# Tuning a minibinder against a pyridoxamine 5'-phosphate oxidase family protein

Target, a pyridoxamine 5'-phosphate oxidase family protein: MDDPVASVRRALERNRYMVLGTTEPDGTARLSPVFFTHTDARTFYWVSSPDAQHSRNLTARPKVSLVIFDGDKPPVEDKDAVYISATAEQVPDEELEATCPTAFTDSERRGARAFTPHELTGDADLRLYRATAQTHEIHLRGKDPANKKNVDTRLRVDLP

Starting binder: MSEADVAEVEAAKEIIKGMSRPELDALAKELKARLKAIPDEGSAEYQKLEGMRESANTQLILKP

Predicted starting complex, target first:
Amino acid sequence: MDDPVASVRRALERNRYMVLGTTEPDGTARLSPVFFTHTDARTFYWVSSPDAQHSRNLTARPKVSLVIFDGDKPPVEDKDAVYISATAEQVPDEELEATCPTAFTDSERRGARAFTPHELTGDADLRLYRATAQTHEIHLRGKDPANKKNVDTRLRVDLP
Amino acid sequence: MSEADVAEVEAAKEIIKGMSRPELDALAKELKARLKAIPDEGSAEYQKLEGMRESANTQLILKP
């Protein structure tokens, strides 16, 4: 069996987008791919319009789900996937000076650019969002020796 | 949206990919204002403009 913590780290390092799961006013799930960065798999950041439906959803109902997975690999290959429960919010304007350096430390390496606080407030169309992770899970195949359920399931991973 | 509407949006997206960041920022702000003036969010006009706004914002997020 592979190291579960390493599996989480590989999924996050290999992938530039995450699927953000938000809840519509009627309870329907909405899935939105967003370019993301993160700090130690604990805080996740992305930039979106506050008028986007997923932004409206999380503002009203801040409990969200995140999935990051190796979507470009053939089904037969070993793939990493991480499933995260989190609480999301727009980063308050007064926190942007402190938050932007952290949120964008790695942006150029990951194929995007760093934003300044001024680009994310005022009459700008975009804002900075963050999700604070509560749980991390990985996929555990039914045949894995650690799997007591004998069906595909998820394993809770406690990060150091 | 009609086939003509989809083609119009796709052509606009190619133009948007070539815009500078100041041009993209101005376009996104203009499209936001125009969208506020369209009450029917299901209309073809709303959907066309929203598709263009999303394209501009994608370029603003990802362009180095």
């Amino acid at each position: 069996m592979d190291d579960p913590v390493a599996s989480v780290r590989r999924a996050l390092e290999r992938n530039r987008y995450m699927v953000l799961g938000t809840t519509e006013p009627d309870g329907t799930a909405r899935l939105s791919p967003v370019f993301f960065t993160h700090t130690d798999a604990r805080t996740f950041y992305w930039v979106s319009s506050p008028d986007a439906q997923h932004s409206r959803n999380l503002t009203a109902r801040p409990k969200v789900s995140l999935v990051i997975f190796d979507g470009d690999k053939p089904p037969v290959e070993d793939k990493d996937a991480v499933y995260i429960s989190a609480t999301a919010e727009q980063v308050p304007d007064e926190e942007l000076e402190a938050t932007c350096p952290t949120a964008f430390t790695d942006s150029e390496r990951r194929g995007a650019r760093a934003f300044t606080p001024h680009e994310l407030t005022g009459d700008a169309d975009l804002r900075l969002y963050r999700a604070t992770a509560q749980t991390h899970e990985i996929h555990l195949r039914g045949k894995d020796p650690a799997n007591k359920k004998n069906v595909d399931t998820r394993l809770r991973v406690d990060l150091p | 949206m009609s086939e003509a509407d989809v083609a119009e949006v796709e052509a606009a997206k190619e133009i948007i990919k070539g815009m500078s960041r100041p041009e993209l920022d101005a376009l996104a702000k203009e499209l936001k204002a125009r969208l506020k003036a369209i009450p029917d969010e299901g209309s073809a006009e709303y959907q066309k403009l929203e598709g263009m706004r999303e394209s501009a914002n994608t370029q603003l997020i990802l362009k180095p």

Every structure and binding effect described here is a computed estimate, plausible but never measured.

Round 1. The starting design, the first parent, receives A28F/E41R/I61L. Binder A28, in helix 2, touches target D125; E41, in a loop, has no regular partner; and I61, in helix 3, rests against target V47. Predicted binding is essentially unchanged, and the parent stays. F28 reaches target S49 and L126 as well as D125, while L61 adds contact with target F115 and a backbone hydrogen bond to target R113. However, R41 lies against the like-charged target R56, binder K29 swaps its salt bridge from target D123 to D125, and binder R53 loses its hydrogen bond to target S49. Gains and losses may cancel, but the three effects cannot be separated.

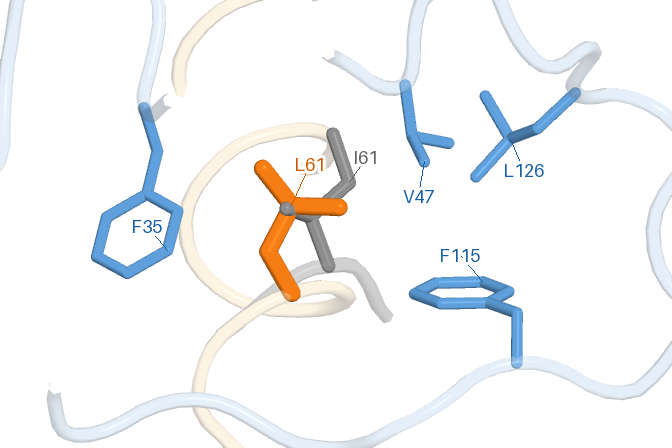
I61L with target F35, V47, F115 and L126, showing the old side chain in gray, the new one in orange and the target's residues in blue. Only one of the repeated predictions is pictured each time, with dashes for its possible hydrogen bonds; only those that persist from model to model count as bonds in the text.

Round 2. L62F replaces a leucine near the end of the binder's helix 3 that leans on target F35. The substitution is predicted to be harmless but no real help, so it is not kept. F62 touches both F35 and target A112, and binder I61 gains a backbone hydrogen bond to target R113. The site appears to accept either hydrophobic side chain, and additional contacts need not mean a better design.

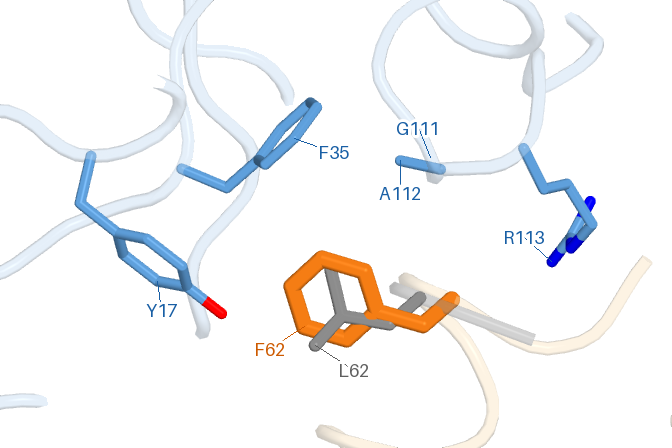
L62F with target Y17, F35, G111, A112 and R113.

Round 3. A28P puts proline into the binder's helix 2, where alanine touches target D125. Predicted binding stays about level, and the parent is retained. P28 makes the same contact. Proline often disturbs a helix, but the model seems to accommodate it here, perhaps because its compact ring can stand in for alanine against the target.

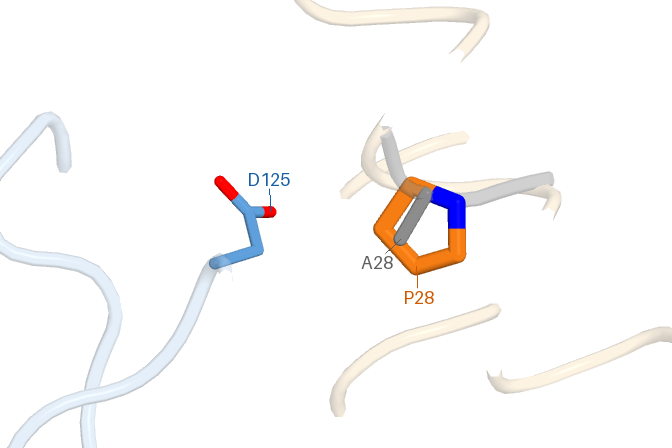
A28P beside target D125.

Round 4. L62P introduces proline at the binder leucine that meets target F35. This is predicted to be very harmful, and it is discarded. The model can no longer place the binder reliably, so there are no new contacts to interpret. Proline lacks the reach of leucine or phenylalanine, has no backbone NH and restricts the chain's shape, any of which could unsettle this end of helix 3.

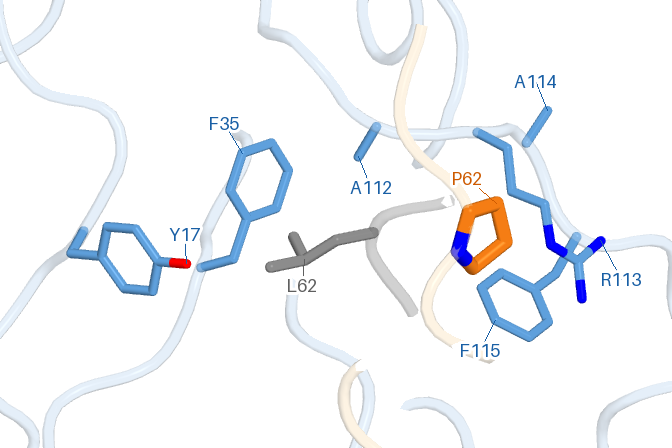
L62P, laid onto the parent's pose, with target Y17, F35 and A112 to F115.

Round 5. N57H changes an asparagine in the binder's helix 3 that hydrogen-bonds to target D125 and touches target L126. Predicted binding is greatly improved, and this variant becomes the parent. H57 preserves both interactions and also lies snugly against D125. Elsewhere, binder L62 gains contact with target A112, while binder R53 loses its hydrogen bond to target S49. Histidine probably suits this spot because it can donate a hydrogen bond to a carboxylate while offering a broader, flat surface for packing.

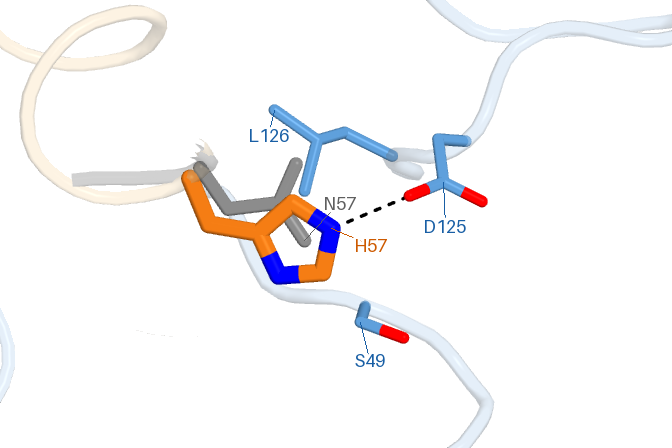
N57H with target S49, D125 and L126.

Round 6. R21L alters a helix 2 arginine of the binder that, in this parent, forms a salt bridge with target E119 and presses against the like-charged target R113. The substitution is predicted to be helpful and is carried forward. L21 still touches R113 but gives up the salt bridge, and the hydrogen bond from binder R53 to target S49 returns. Removing the repulsion between arginines is probably worth more than the lost ion pair, and leucine is well suited to lie along the aliphatic part of an arginine.

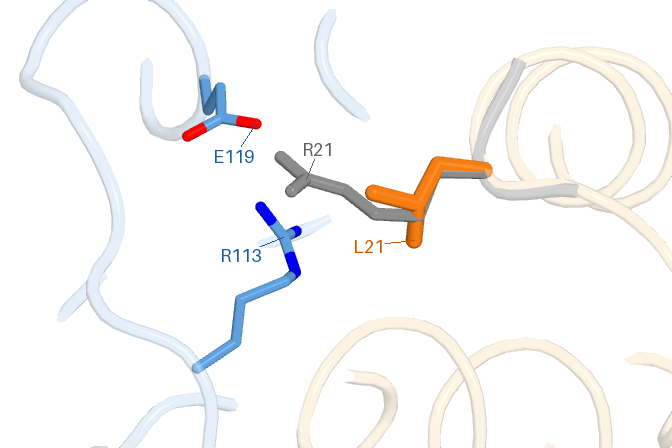
R21L with target R113 and E119.

Round 7. R53K exchanges one positive residue for another in the binder's helix 3. The arginine hydrogen-bonds to target S49, lies against target D51 and forms salt bridges with both D51 and target D125. With lysine, predicted binding is reduced, so the parent stands. K53 keeps only the salt bridge to D51. Charge alone seems insufficient: arginine's wide guanidinium group can engage several partners at once, which lysine's single amino group does less readily.

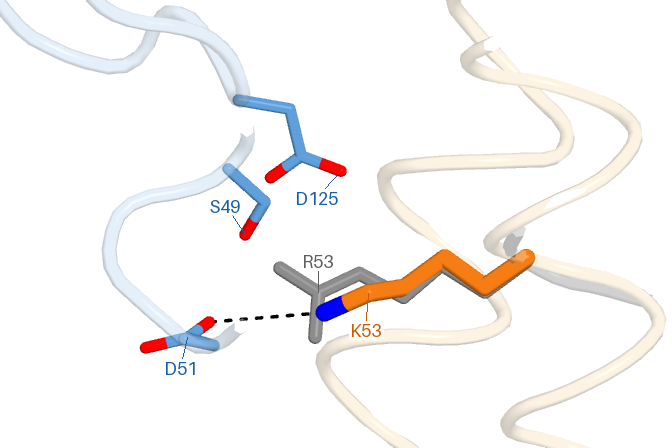
R53K with target S49, D51 and D125.

Round 8. I61F enlarges a binder residue that touches target V47 and, in this parent, shares a backbone hydrogen bond with target R113. The prediction is a large loss of binding, and isoleucine stays. F61 keeps those interactions and reaches target F115, but its neighbours suffer. Binder L60 comes away from target L126, and binder L62 from target F35 and A112. The ring is probably too bulky for the space and pries the adjoining residues loose, whereas the smaller leucine in round 1 reached F115 without those losses.

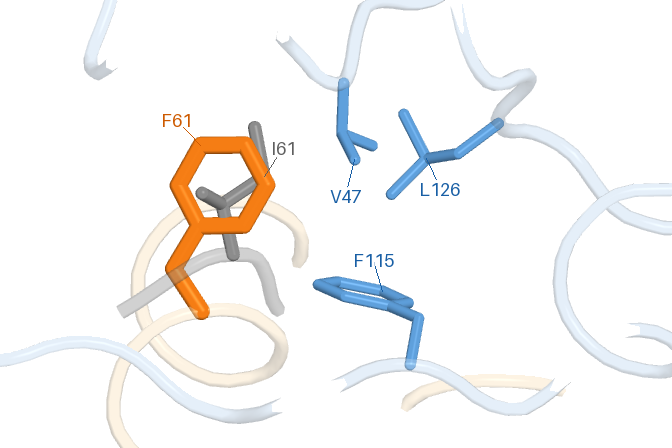
I61F with target V47, F115 and L126.

Round 9. R53Y places an aromatic residue at the binder arginine that links target S49, D51 and D125. Predicted binding is sharply reduced, and the variant is dropped. Y53 touches and hydrogen-bonds to D125 but engages neither S49 nor D51. Binder K32 gains a salt bridge to D125, while binder A28 loses contact with that aspartate and binder K29 loses its salt bridge to target D123. A neutral ring seems a poor match for this acidic patch, and the damage extends to helix 2.

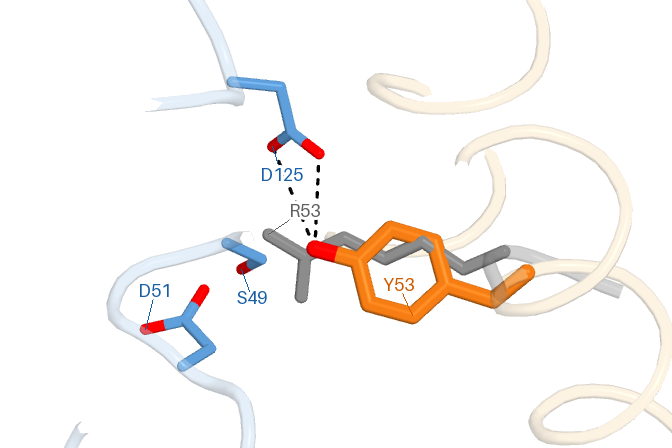
R53Y with target S49, D51 and D125.

Round 10. K29Y/R53N/I61K changes three interface residues of the binder. K29, in helix 2, touches target D123 and forms a salt bridge with it; R53 links target S49, D51 and D125; and I61 meets target V47 and the backbone of R113. Together the substitutions are predicted to be very harmful, and none is kept. No trustworthy bound arrangement emerges. Removing positive charges that face aspartates and putting a charge into a hydrophobic site are both plausible causes, but the blame cannot be apportioned.

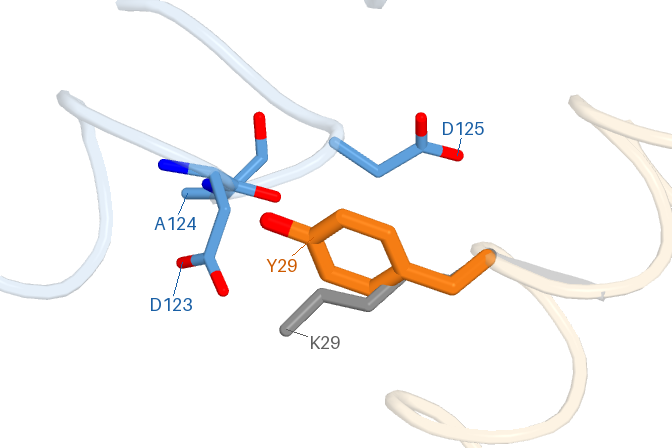
K29Y, laid onto the parent's pose, with target D123, A124 and D125.

Round 11. In S55A/L62F/P64R, the binder's helix 3 residue S55 and terminal P64 have no lasting contact with the target, while L62 touches target F35 and A112. Predicted binding is improved, and all three pass into the new parent. A55 still has no partner, F62 keeps the leucine's partners, and R64 hydrogen-bonds to the backbone of target E108. Binder I61 also gains contact with target F115. The new hydrogen bond may help, as may alanine's preference for helices. L62F alone made little difference in an earlier parent, and no single substitution can be credited here.

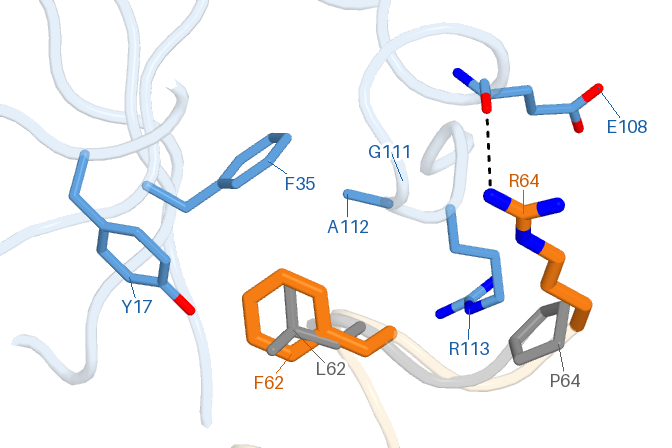
L62F and P64R with target Y17, F35, E108, G111, A112 and R113.

Round 12. E23Q removes a negative charge from the binder's helix 2, at a residue that does not regularly touch the target. The change is predicted to be harmless, with no gain, and the parent is unchanged. Q23 also stays clear of the target, which probably explains why the charge matters so little.

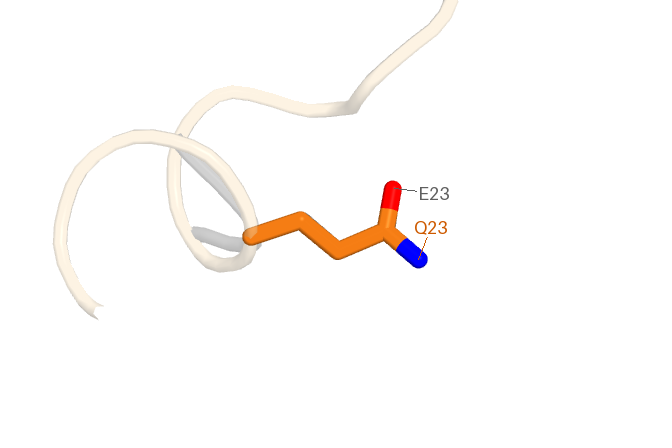
E23Q, with no target residue near enough to be drawn.

Round 13. A28K/K29M/R64Q alters the binder's A28, which touches target D125; K29, which pairs with target D123; and R64, which hydrogen-bonds to the backbone of target E108. Predicted binding falls steeply, so the set is rejected. The binder's position on the target becomes uncertain. Methionine cannot form the salt bridge, lysine needs much more room than alanine, and glutamine may not reproduce the terminal hydrogen bond. Any of these could contribute.

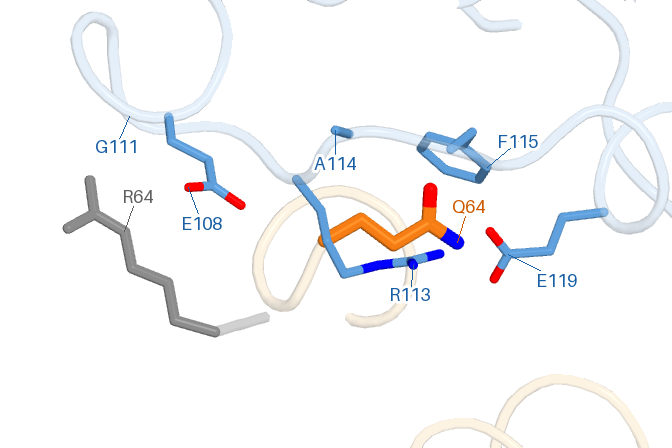
R64Q, laid onto the parent's pose, with target E108, G111, R113, A114, F115 and E119.

Round 14. L60A shortens a helix 3 leucine of the binder whose side chain meets target L126 and which, in this parent, makes a backbone hydrogen bond to target R113. The substitution is predicted to be very harmful and is not adopted. A60 keeps the hydrogen bond but no longer reaches L126, and the binder shifts on the target. The leucine-to-leucine contact probably acts as a hydrophobic anchor that the hydrogen bond cannot replace.

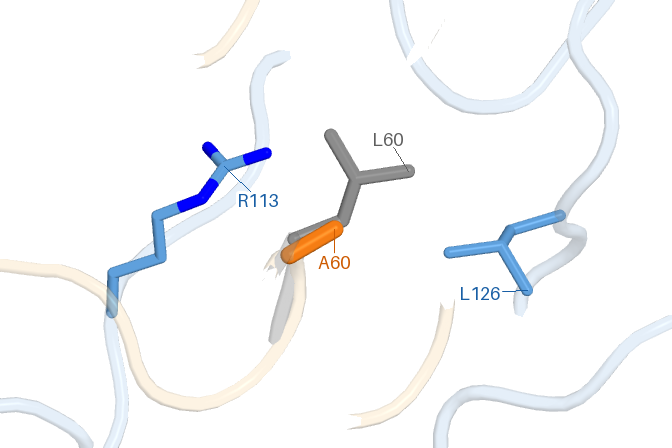
L60A with target R113 and L126.

Round 15. Q59T changes the binder residue just before L60, a glutamine with no persistent target partner. Predicted binding is much the same, and glutamine is retained. T59 finds no partner either. Neighbouring side chains in a helix point in different directions, which is probably why this position tolerates a change so close to an anchor.

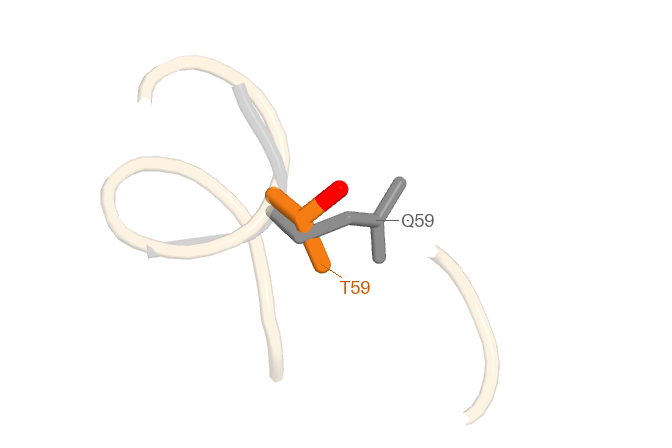
Q59T, with no target residue within drawing distance.

Round 16. K29F replaces the binder lysine that lies against target D123 and forms a salt bridge with it. Phenylalanine is predicted to be harmful, so the parent stays. F29 still touches D123, but the salt bridge is gone. The lysine's charge therefore seems to supply something that contact alone does not. The rejected combinations in rounds 10 and 13 also removed this charge.

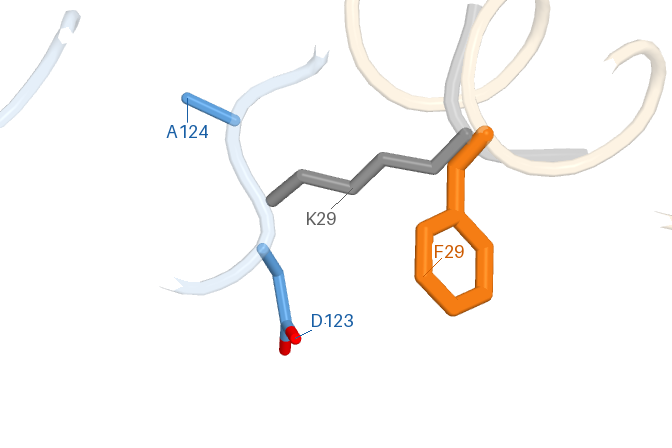
K29F with target D123 and A124.

Round 17. A28H puts histidine at the binder alanine that touches target D125. Predicted binding is greatly reduced, and the substitution is discarded. The model settles on no dependable complex, so contacts cannot explain the result. Size alone is an incomplete answer, because phenylalanine was accommodated here in round 1, although with other substitutions and in a parent without H57. One possibility is that the space around D125 is tighter now that binder H57 also lies against it.

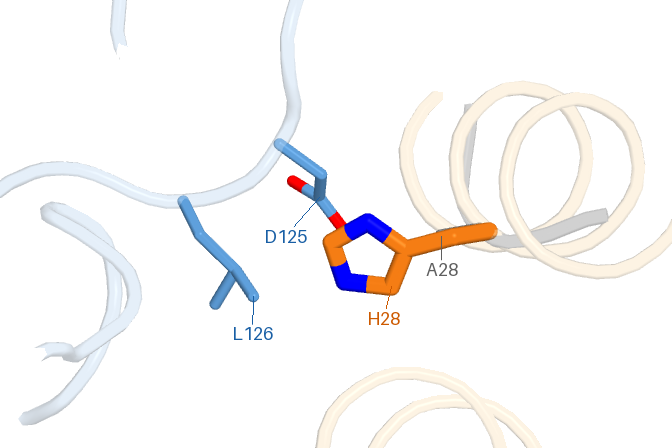
A28H, laid onto the parent's pose, with target D125 and L126.

The best design is the parent established in round 11, carrying R21L/S55A/N57H/L62F/P64R. Its predicted binding is greatly improved over the start, and its interface is modelled with confidence.

Final binder: MSEADVAEVEAAKEIIKGMSLPELDALAKELKARLKAIPDEGSAEYQKLEGMREAAHTQLIFKR

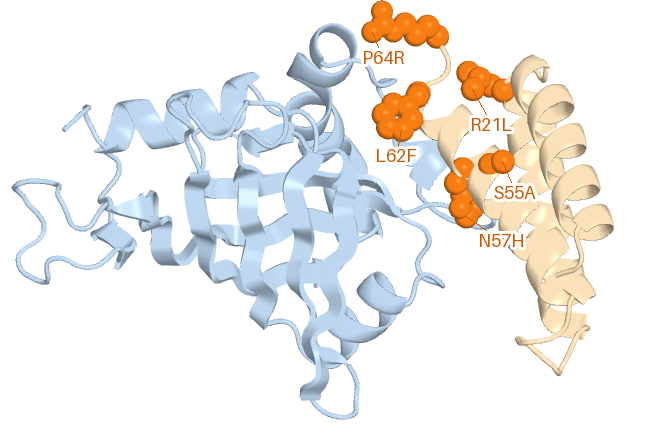
The whole final complex, with the target in pale blue, the binder in pale orange and the side chains that differ from the start as orange spheres.

Against this target, the predictions favor a binder that serves both an acidic patch and a hydrophobic one. For the acidic patch, they favor arginine at binder position 53 to span target D51 and D125, histidine at 57 to hydrogen-bond to D125 and cover L126, and lysine at 29 to pair with D123. Alanine is the safest choice at 28, beside D125.

For the hydrophobic patch, they favor leucine at binder position 60 against target L126, a medium-sized aliphatic residue such as isoleucine at 61 against V47 and F115, and leucine or phenylalanine at 62 against F35 and A112. Target R113 offers backbone hydrogen bonds to this stretch, and prefers leucine to another arginine at binder position 21. Alanine at 55 and arginine at 64 are supported only as part of a combination, while 23 and 59 tolerate the changes tried.

The predictions argue against lysine or tyrosine at binder position 53, losing the charge at 29, histidine at 28, shortening 60, an aromatic ring at 61 and proline at 62.